Side-chain changes in a minibinder against an integrase core domain

The starting design was an 80-residue minibinder, modelled with its N-terminal strand paired along a strand of the target and two helices resting on the neighbouring surface. The target was an integrase core domain protein from Pseudomonadota. All structures and outcomes here are computed predictions, not laboratory measurements.

Target sequence: MTPIWWHASKLNHRGSNGAVTFQAAAPNEKWLTDITEFHIRAGKVYLSPIIDCFDGLVISWTIGTRPDADLVNTMLDAALETIADSEARPVVHSDRGGHYRWPGWLERIDAAKLVRSMSRKASSQDNAACEGFFGRLKTEFFYPHDWRAFTAAQFIDEIDAYIRW

Starting design: VKVFNVANDPEYLLKMLERRLKKAIKKAGGDPELAKKYLKAEIDYLKKMAKASGGKIPPESVERISKKLTALYKEVVKAQ

In silico complex, binder last:
């Protein structure tokens, strides 16, 4: 994946490719988030990351067994800790999923004085960094291995370790 | 629910910043001023994150990571 933060802000904004929608000139200007699911014999596991559009750094993530308010709100709290002593107020971009419209999410956004941005309907270009991250994670980590003997907790630990690697 | 943020793992932060810096310097195409600007941006980001972390990224980690990023910059620029 070509880093978009150095060239897209200066050169590539002319095209209608996904790189233009993720331009950021500095850290903590725009954060992307989305949820992906993994289905193993033990059940479903969900991963919710925040990715910084400046450089693709995954700032925080949560991994759990339910795609609920706790999953996304805990992730956001963890990301907000990284800017707690900063004047930065990133725009938080997501799809139109319900959890990004629920009271707990909205309260956190408002309390931190952040701005929400939500993707246009059916636009994959707005979420390319998340899709690239999830695609690589699944292709390199998830699909090549046999998870039938793993509990959900063991699988969660394996994902966490892999992302950190 | 398992939770992570980048401030809780200086080694993860270092690896990610090194990967980003390598890509940025290659995209600079041999332009030394742009490559140096990318290094400065990475170090500034690290310092801002450490300040925002409330002590979770200690000053010695900031110094160590900054030195490693500077060394990587010199290696990559020299190889080009």
């Amino acid at each position: 994946m070509t880093p978009i933060w150095w060239h897209a802000s200066k050169l590539n904004h002319r095209g209608s490719n996904g790189a233009v929608t993720f331009q950021a000139a500095a850290p903590n200007e725009k954060w992307l988030t989305d949820i992906t699911e993994f289905h193993i014999r033990a059940g479903k596991v969900y991963l919710s990351p925040i990715i910084d559009c400046f450089d693709g750094l995954v700032i925080s993530w949560t991994i759990g067994t339910r795609p609920d308010a706790d999953l996304v709100n805990t992730m956001l709290d963890a990301a907000l800790e990284t800017i707690a002593d900063s004047e930065a107020r990133p725009v938080v971009h997501s799809d139109r999923g319900g959890h990004y419209r629920w009271p707990g999410w909205l309260e956190r956004i408002d309390a931190a004085k952040l701005v929400r941005s939500m993707s246009r309907k059916a636009s994959s270009q707005d979420n390319a960094a998340c899709e690239g991250f999830f695609g690589r994670l699944k292709t390199e980590f998830f699909y090549p291995h046999d998870w039938r003997a793993f509990t959900a907790a063991q699988f969660i630990d394996e994902i966490d370790a892999y992302i950190r690697w | 629910v398992k939770v992570f943020n980048v401030a809780n793992d200086p080694e993860y932060l270092l690896k990610m910043l090194e990967r980003r810096l390598k890509k940025a310097i290659k995209k600079a195409g041999g332009d030394p001023e742009l490559a140096k600007k990318y290094l400065k941006a990475e170090i500034d980001y690290l310092k801002k994150m450490a300040k925002a972390s409330g002590g979770k990224i200690p000053p010695e980690s900031v110094e160590r990571i900054s030195k490693k990023l500077t060394a990587l910059y010199k290696e990559v620029v020299k190889a080009q």

Binder K2, F4 and V6 formed backbone hydrogen bonds with target I63, W61 and I59, respectively. Salt bridges joined binder K2, D9, R20 and K56 to target D157, R164, D55 and E81. Each variant was made from the best design so far and compared with it.

The predicted interaction between the target and the V3->G/R19->M variant suffered, and no reliable pose emerged. Binder V3 had packed on target T62 and T74, whereas R19 only grazed target W165. Glycine removes that packing and favours strands less than valine, a plausible cause, although the changes were not separated.

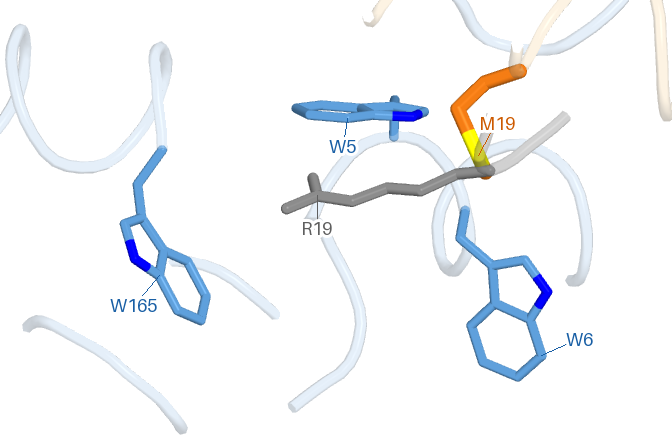
R19->M near target W5, W6 and W165, with the old side chain gray, the new one orange and target residues blue. These views use one predicted model apiece and draw its polar contacts as dashes; a bond that most other predictions lack is treated as absent in the text.

V6->P/Y38->F/Y45->F was predicted to be neutral and was not kept. Proline, which lacks an amide hydrogen, lost the backbone bond to target I59 and packed on target I59 and T82 instead of L57 and I59. Binder residue 45 moved from target P27 to T82, and residue 38 stayed out of contact. New packing by binder K48 on target D85 and S86 may have offset the losses, which included some packing by binder N5.

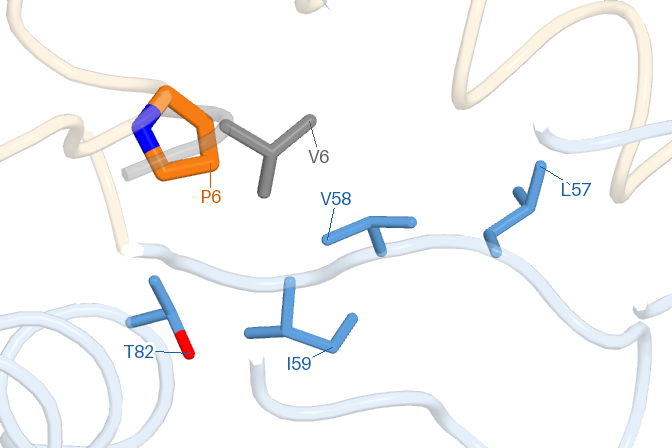
V6->P with target L57, V58, I59 and T82.

Against the target, N5->M/K15->W/A41->F was predicted to perform far worse and could not be placed with confidence. Binder N5 had hydrogen-bonded to target E81 and the A78 backbone, which a methionine side chain cannot reproduce. That seemed the likeliest cause, since binder K15 only brushed target W165 and binder A41 had no steady contact.

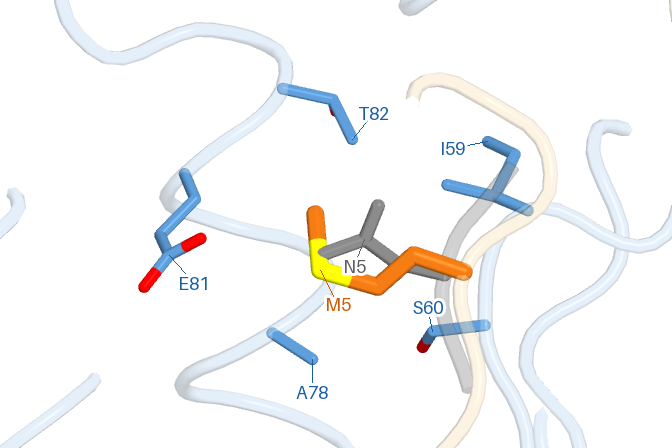
N5->M with target S60, A78, E81 and T82.

With K2->L/F4->Y/K15->F in place, predicted binding was far weaker, with no dependable pose. Leucine could not keep the salt bridge from binder K2 to target D157, and tyrosine added a hydroxyl to a ring that had lain against target W61 and R164. Either could have unsettled the strand.

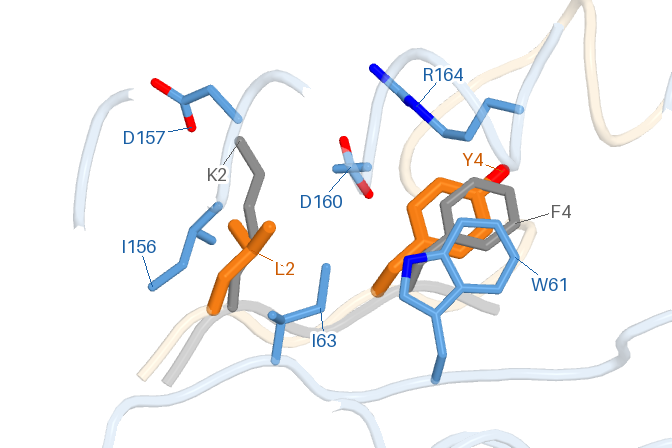
K2->L/F4->Y with target W61, I63, D157, D160 and R164.

Versus the best design so far, F4->Y/E42->P/Y45->W was predicted to bind far worse, and its placement was uncertain. Binder E42 had no steady contact, but proline there could have distorted the second helix. The larger rings might also have fitted poorly where binder F4 had met target W61 and binder Y45 had met target P27.

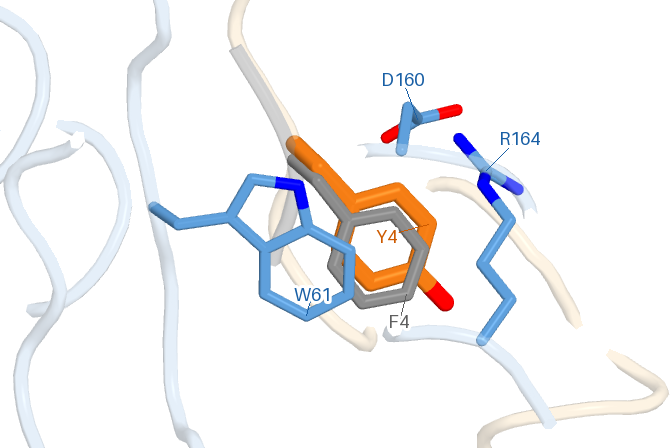
F4->Y with target W61, D160 and R164.

The modelled interaction also suffered with V1->L/F4->Y/E42->D, again without a reliable pose. The changes at binder V1, which had packed on target T62, and at E42 were conservative. Suspicion therefore fell on the tyrosine shared with the previous two variants, though it was never tested alone.

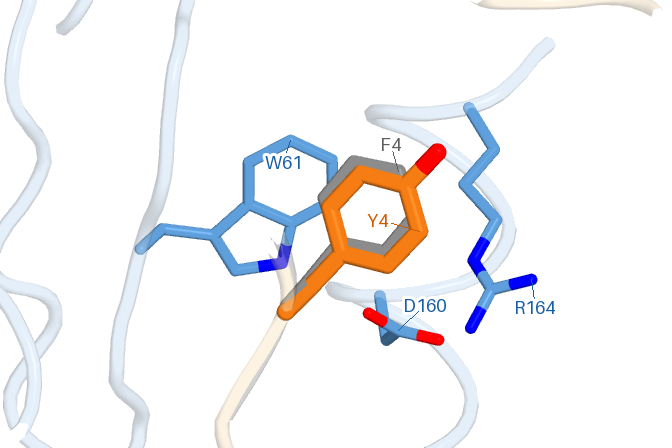
F4->Y beside target W61, D160 and R164.

K2->E/R19->K was a predicted setback and left the pose unresolved. Binder residue 19 kept its charge, while residue 2 reversed its charge beside target D157 and D160. Repulsion in place of a salt bridge was the probable explanation.

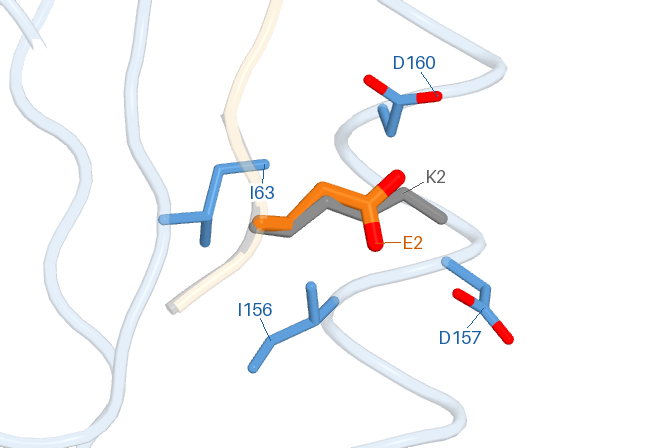
K2->E with target I63, I156, D157 and D160.

F4->V/N5->D/Y38->F performed far worse in the prediction, yielding no trustworthy placement. Valine offered less surface to target W61 and R164, and aspartate put a negative charge where binder N5 had bonded to target E81. Both were likelier causes than the change at binder Y38, which had made no lasting contact.

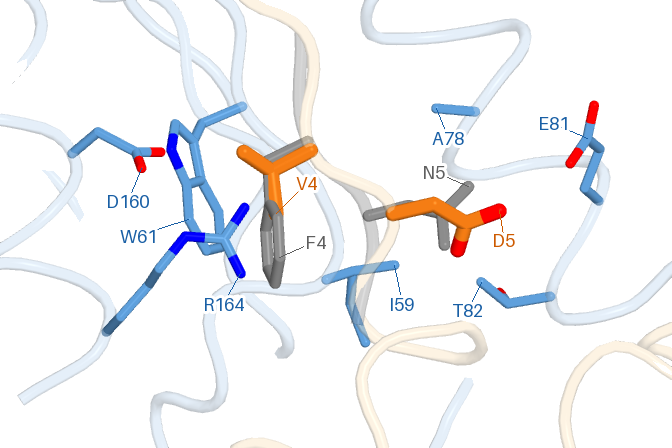
F4->V/N5->D with target W61, A78, E81, T82 and R164.

With V1->M/A7->I/K56->R in place, predicted binding was stronger, and this variant replaced the starting design as the best so far. Binder M1 reached beyond target T62 to D70, L71 and T74. Binder I7 packed on target E81 and T82, where alanine had scarcely reached T82, and R56 preserved the salt bridge to target E81. The added packing probably supplied the gain, though no change was isolated.

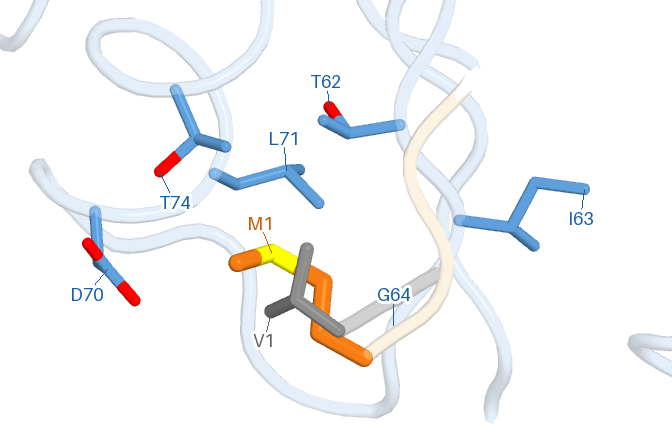
V1->M with target T62, D70, L71 and T74.

Versus that design, M16->L/Y45->A was predicted to bind far better, and both changes were carried forward. Binder L16 packed on target L57 as methionine had. Binder Y45, by then only skimming target N28, gave way to an alanine with no steady contact. The contacts did not explain so large a gain.

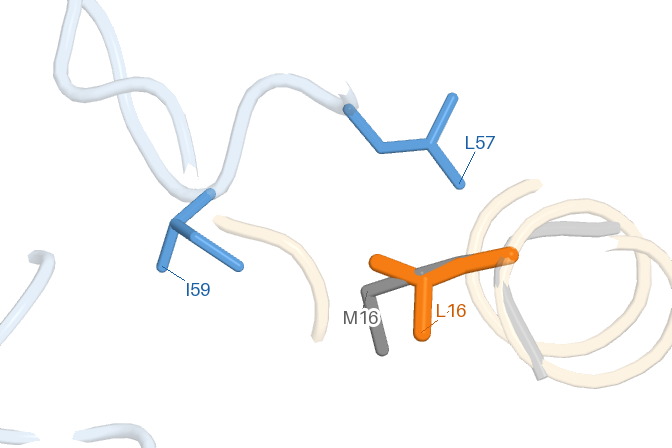
M16->L with target L57 and I59.

The computed interaction suffered greatly with K2->N/K15->Y. Binder N2 kept the backbone bond to target I63 and hydrogen-bonded to D157, but the salt bridges lysine then made with target D157 and D160 were gone. Binder residue 15 exchanged a hydrogen bond to the target W165 backbone for packing on target L57. Losing the positive charge at position 2 probably mattered, in line with the earlier changes there.

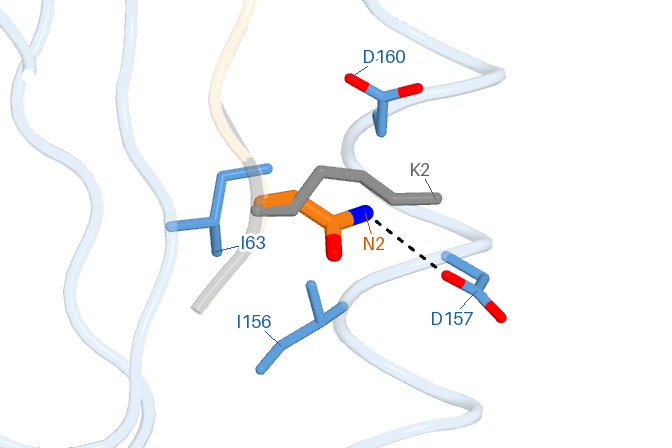
K2->N with target I63, I156, D157 and D160.

K2->L/N5->L/L34->Y was a large predicted setback, with no credible pose. Binder L34 had lain outside the interface. The new leucines removed the charge facing target D157 and D160 and the amide facing target A78 and E81, suggesting that hydrophobic bulk could not replace these polar groups.

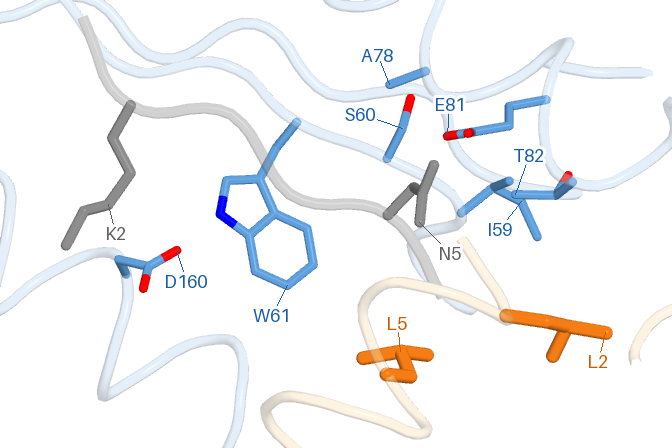
K2->L/N5->L laid onto the earlier design's pose, with target W61, A78, E81 and D160.

Against the target, A24->S/E42->T/A52->S was predicted to perform better and became the best design so far. Binder S52 kept its backbone hydrogen bond to target D85 and added another through its hydroxyl. Binder S24 made only glancing contact with target F54, and T42 made no steady contact. The new bond was a possible, but unisolated, source of the gain.

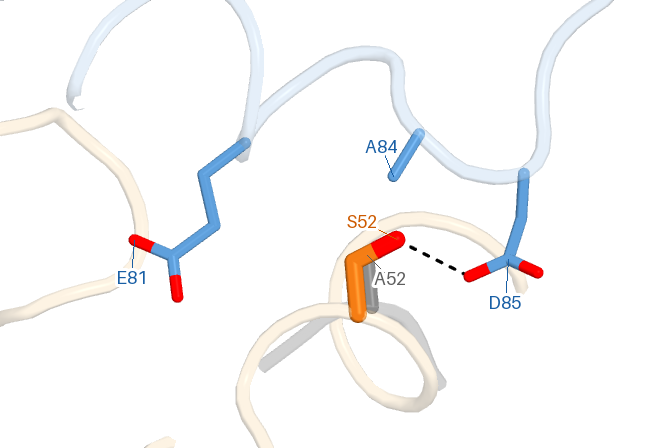
A52->S with target E81, A84 and D85.

With K37->A/Y38->A in place, predicted binding was about the same, and the changes were not kept. Neither binder position had a steady target contact before or after, which probably explained the tolerance. Binder R19 and K27 gained packing on target W5 and F54, respectively, without evident benefit.

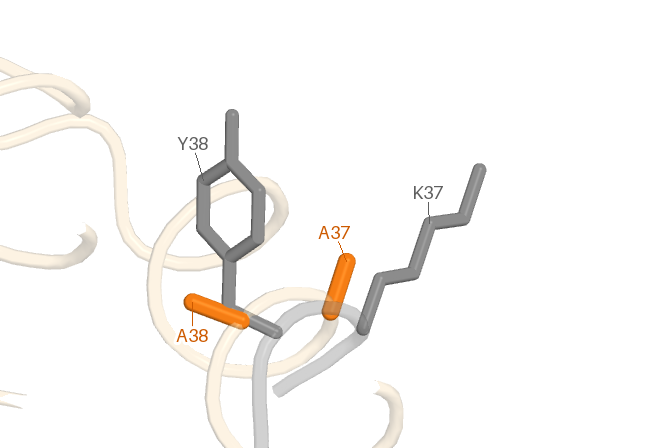
K37->A/Y38->A, with no target residue close enough to be drawn.

K26->E/K27->G/S52->A was predicted to bind about as well as the best design so far and was likewise set aside. Binder residue 26 remained out of contact, residue 27 lost its hydrogen bond to the target A25 backbone, and residue 52 kept only its backbone bond to target D85. The serine hydroxyl thus appeared dispensable, weakening the case that it had caused the earlier gain.

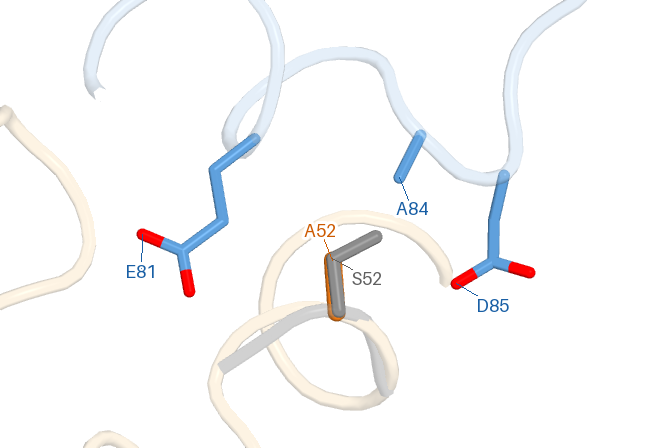
S52->A with target E81, A84 and D85.

The predicted interaction with the K2->M/V3->M/N5->L variant suffered severely. Binder M2 retained the backbone bond to target I63 and lay against D157 and D160, but formed no salt bridges. Binder L5 lost the hydrogen bonds to target A78 and E81, and binder I7 lost its packing. Although binder M3 additionally reached target A78, nonpolar contact seemed a poor substitute for the lost polar bonds.

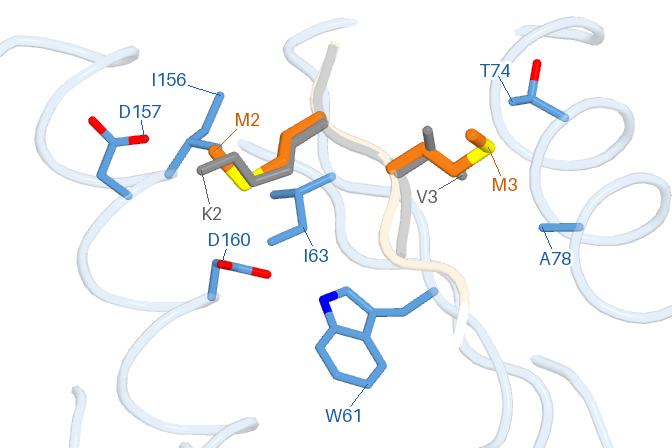
K2->M/V3->M with target I63, T74, A78, D157 and D160.

L16->M/K48->S/R56->L amounted to a large predicted setback. Binder L56 lost the salt bridge to target E81, while S48 gained hydrogen bonds to target D85 and M16 still packed on target L57. The missing salt bridge may have been responsible, as may the return to methionine, which undid part of an earlier, strongly favourable pair of changes.

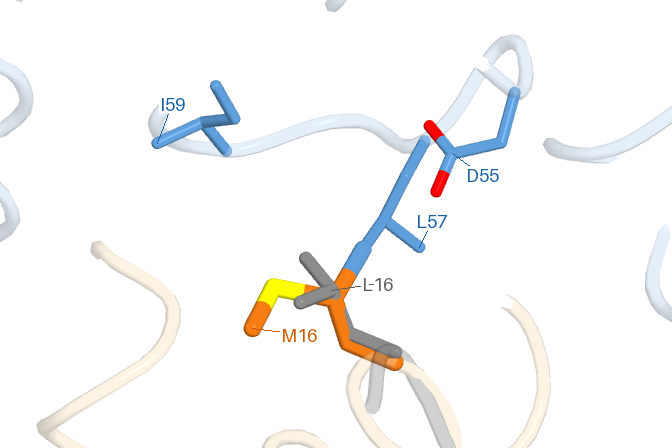
L16->M with target D55, L57 and I59.

The best design overall carried V1->M/A7->I/M16->L/A24->S/E42->T/Y45->A/A52->S/K56->R. It was predicted to bind far better than the starting design, and its interface was modelled with confidence.

Final design: MKVFNVINDPEYLLKLLERRLKKSIKKAGGDPELAKKYLKATIDALKKMAKSSGGRIPPESVERISKKLTALYKEVVKAQ

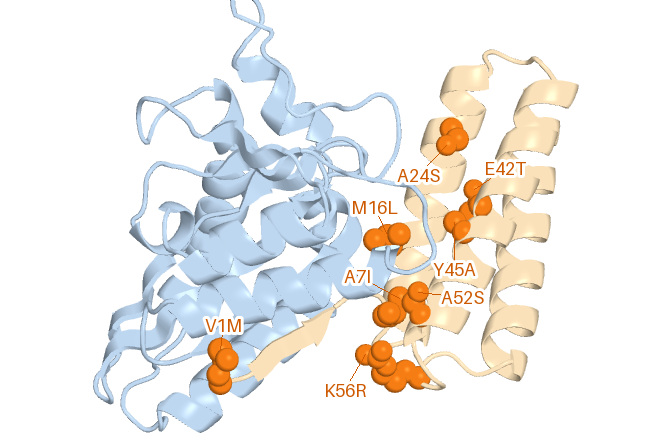
The final complex, with the target pale blue, the binder pale orange and side chains that differ from the start as orange spheres.

Because changes always came in groups, preferences at single positions remained inferences. The predictions favoured a binder strand paired with target I59, W61 and I63. Along it, they favoured lysine at position 2 for target D157 and D160, valine at 3 for target T62 and T74, phenylalanine at 4 for target W61 and R164, and asparagine at 5 for target A78 and E81. Larger hydrophobic residues appeared to suit the flanking positions 1 and 7, as did leucine at 16 against target L57 and a positive charge at 56 beside target E81. Binder D9 and Y12 at target R164, and binder R20 at target D52 and D55, also formed part of the interface but were never varied.

Binder positions 26, 27, 37, 38, 45 and 52 tolerated change. The predictions argued against removing or reversing the charge at position 2, placing hydrophobic or acidic residues at 5, exchanging F4 for tyrosine or valine, and introducing glycine into the strand or proline into the second helix.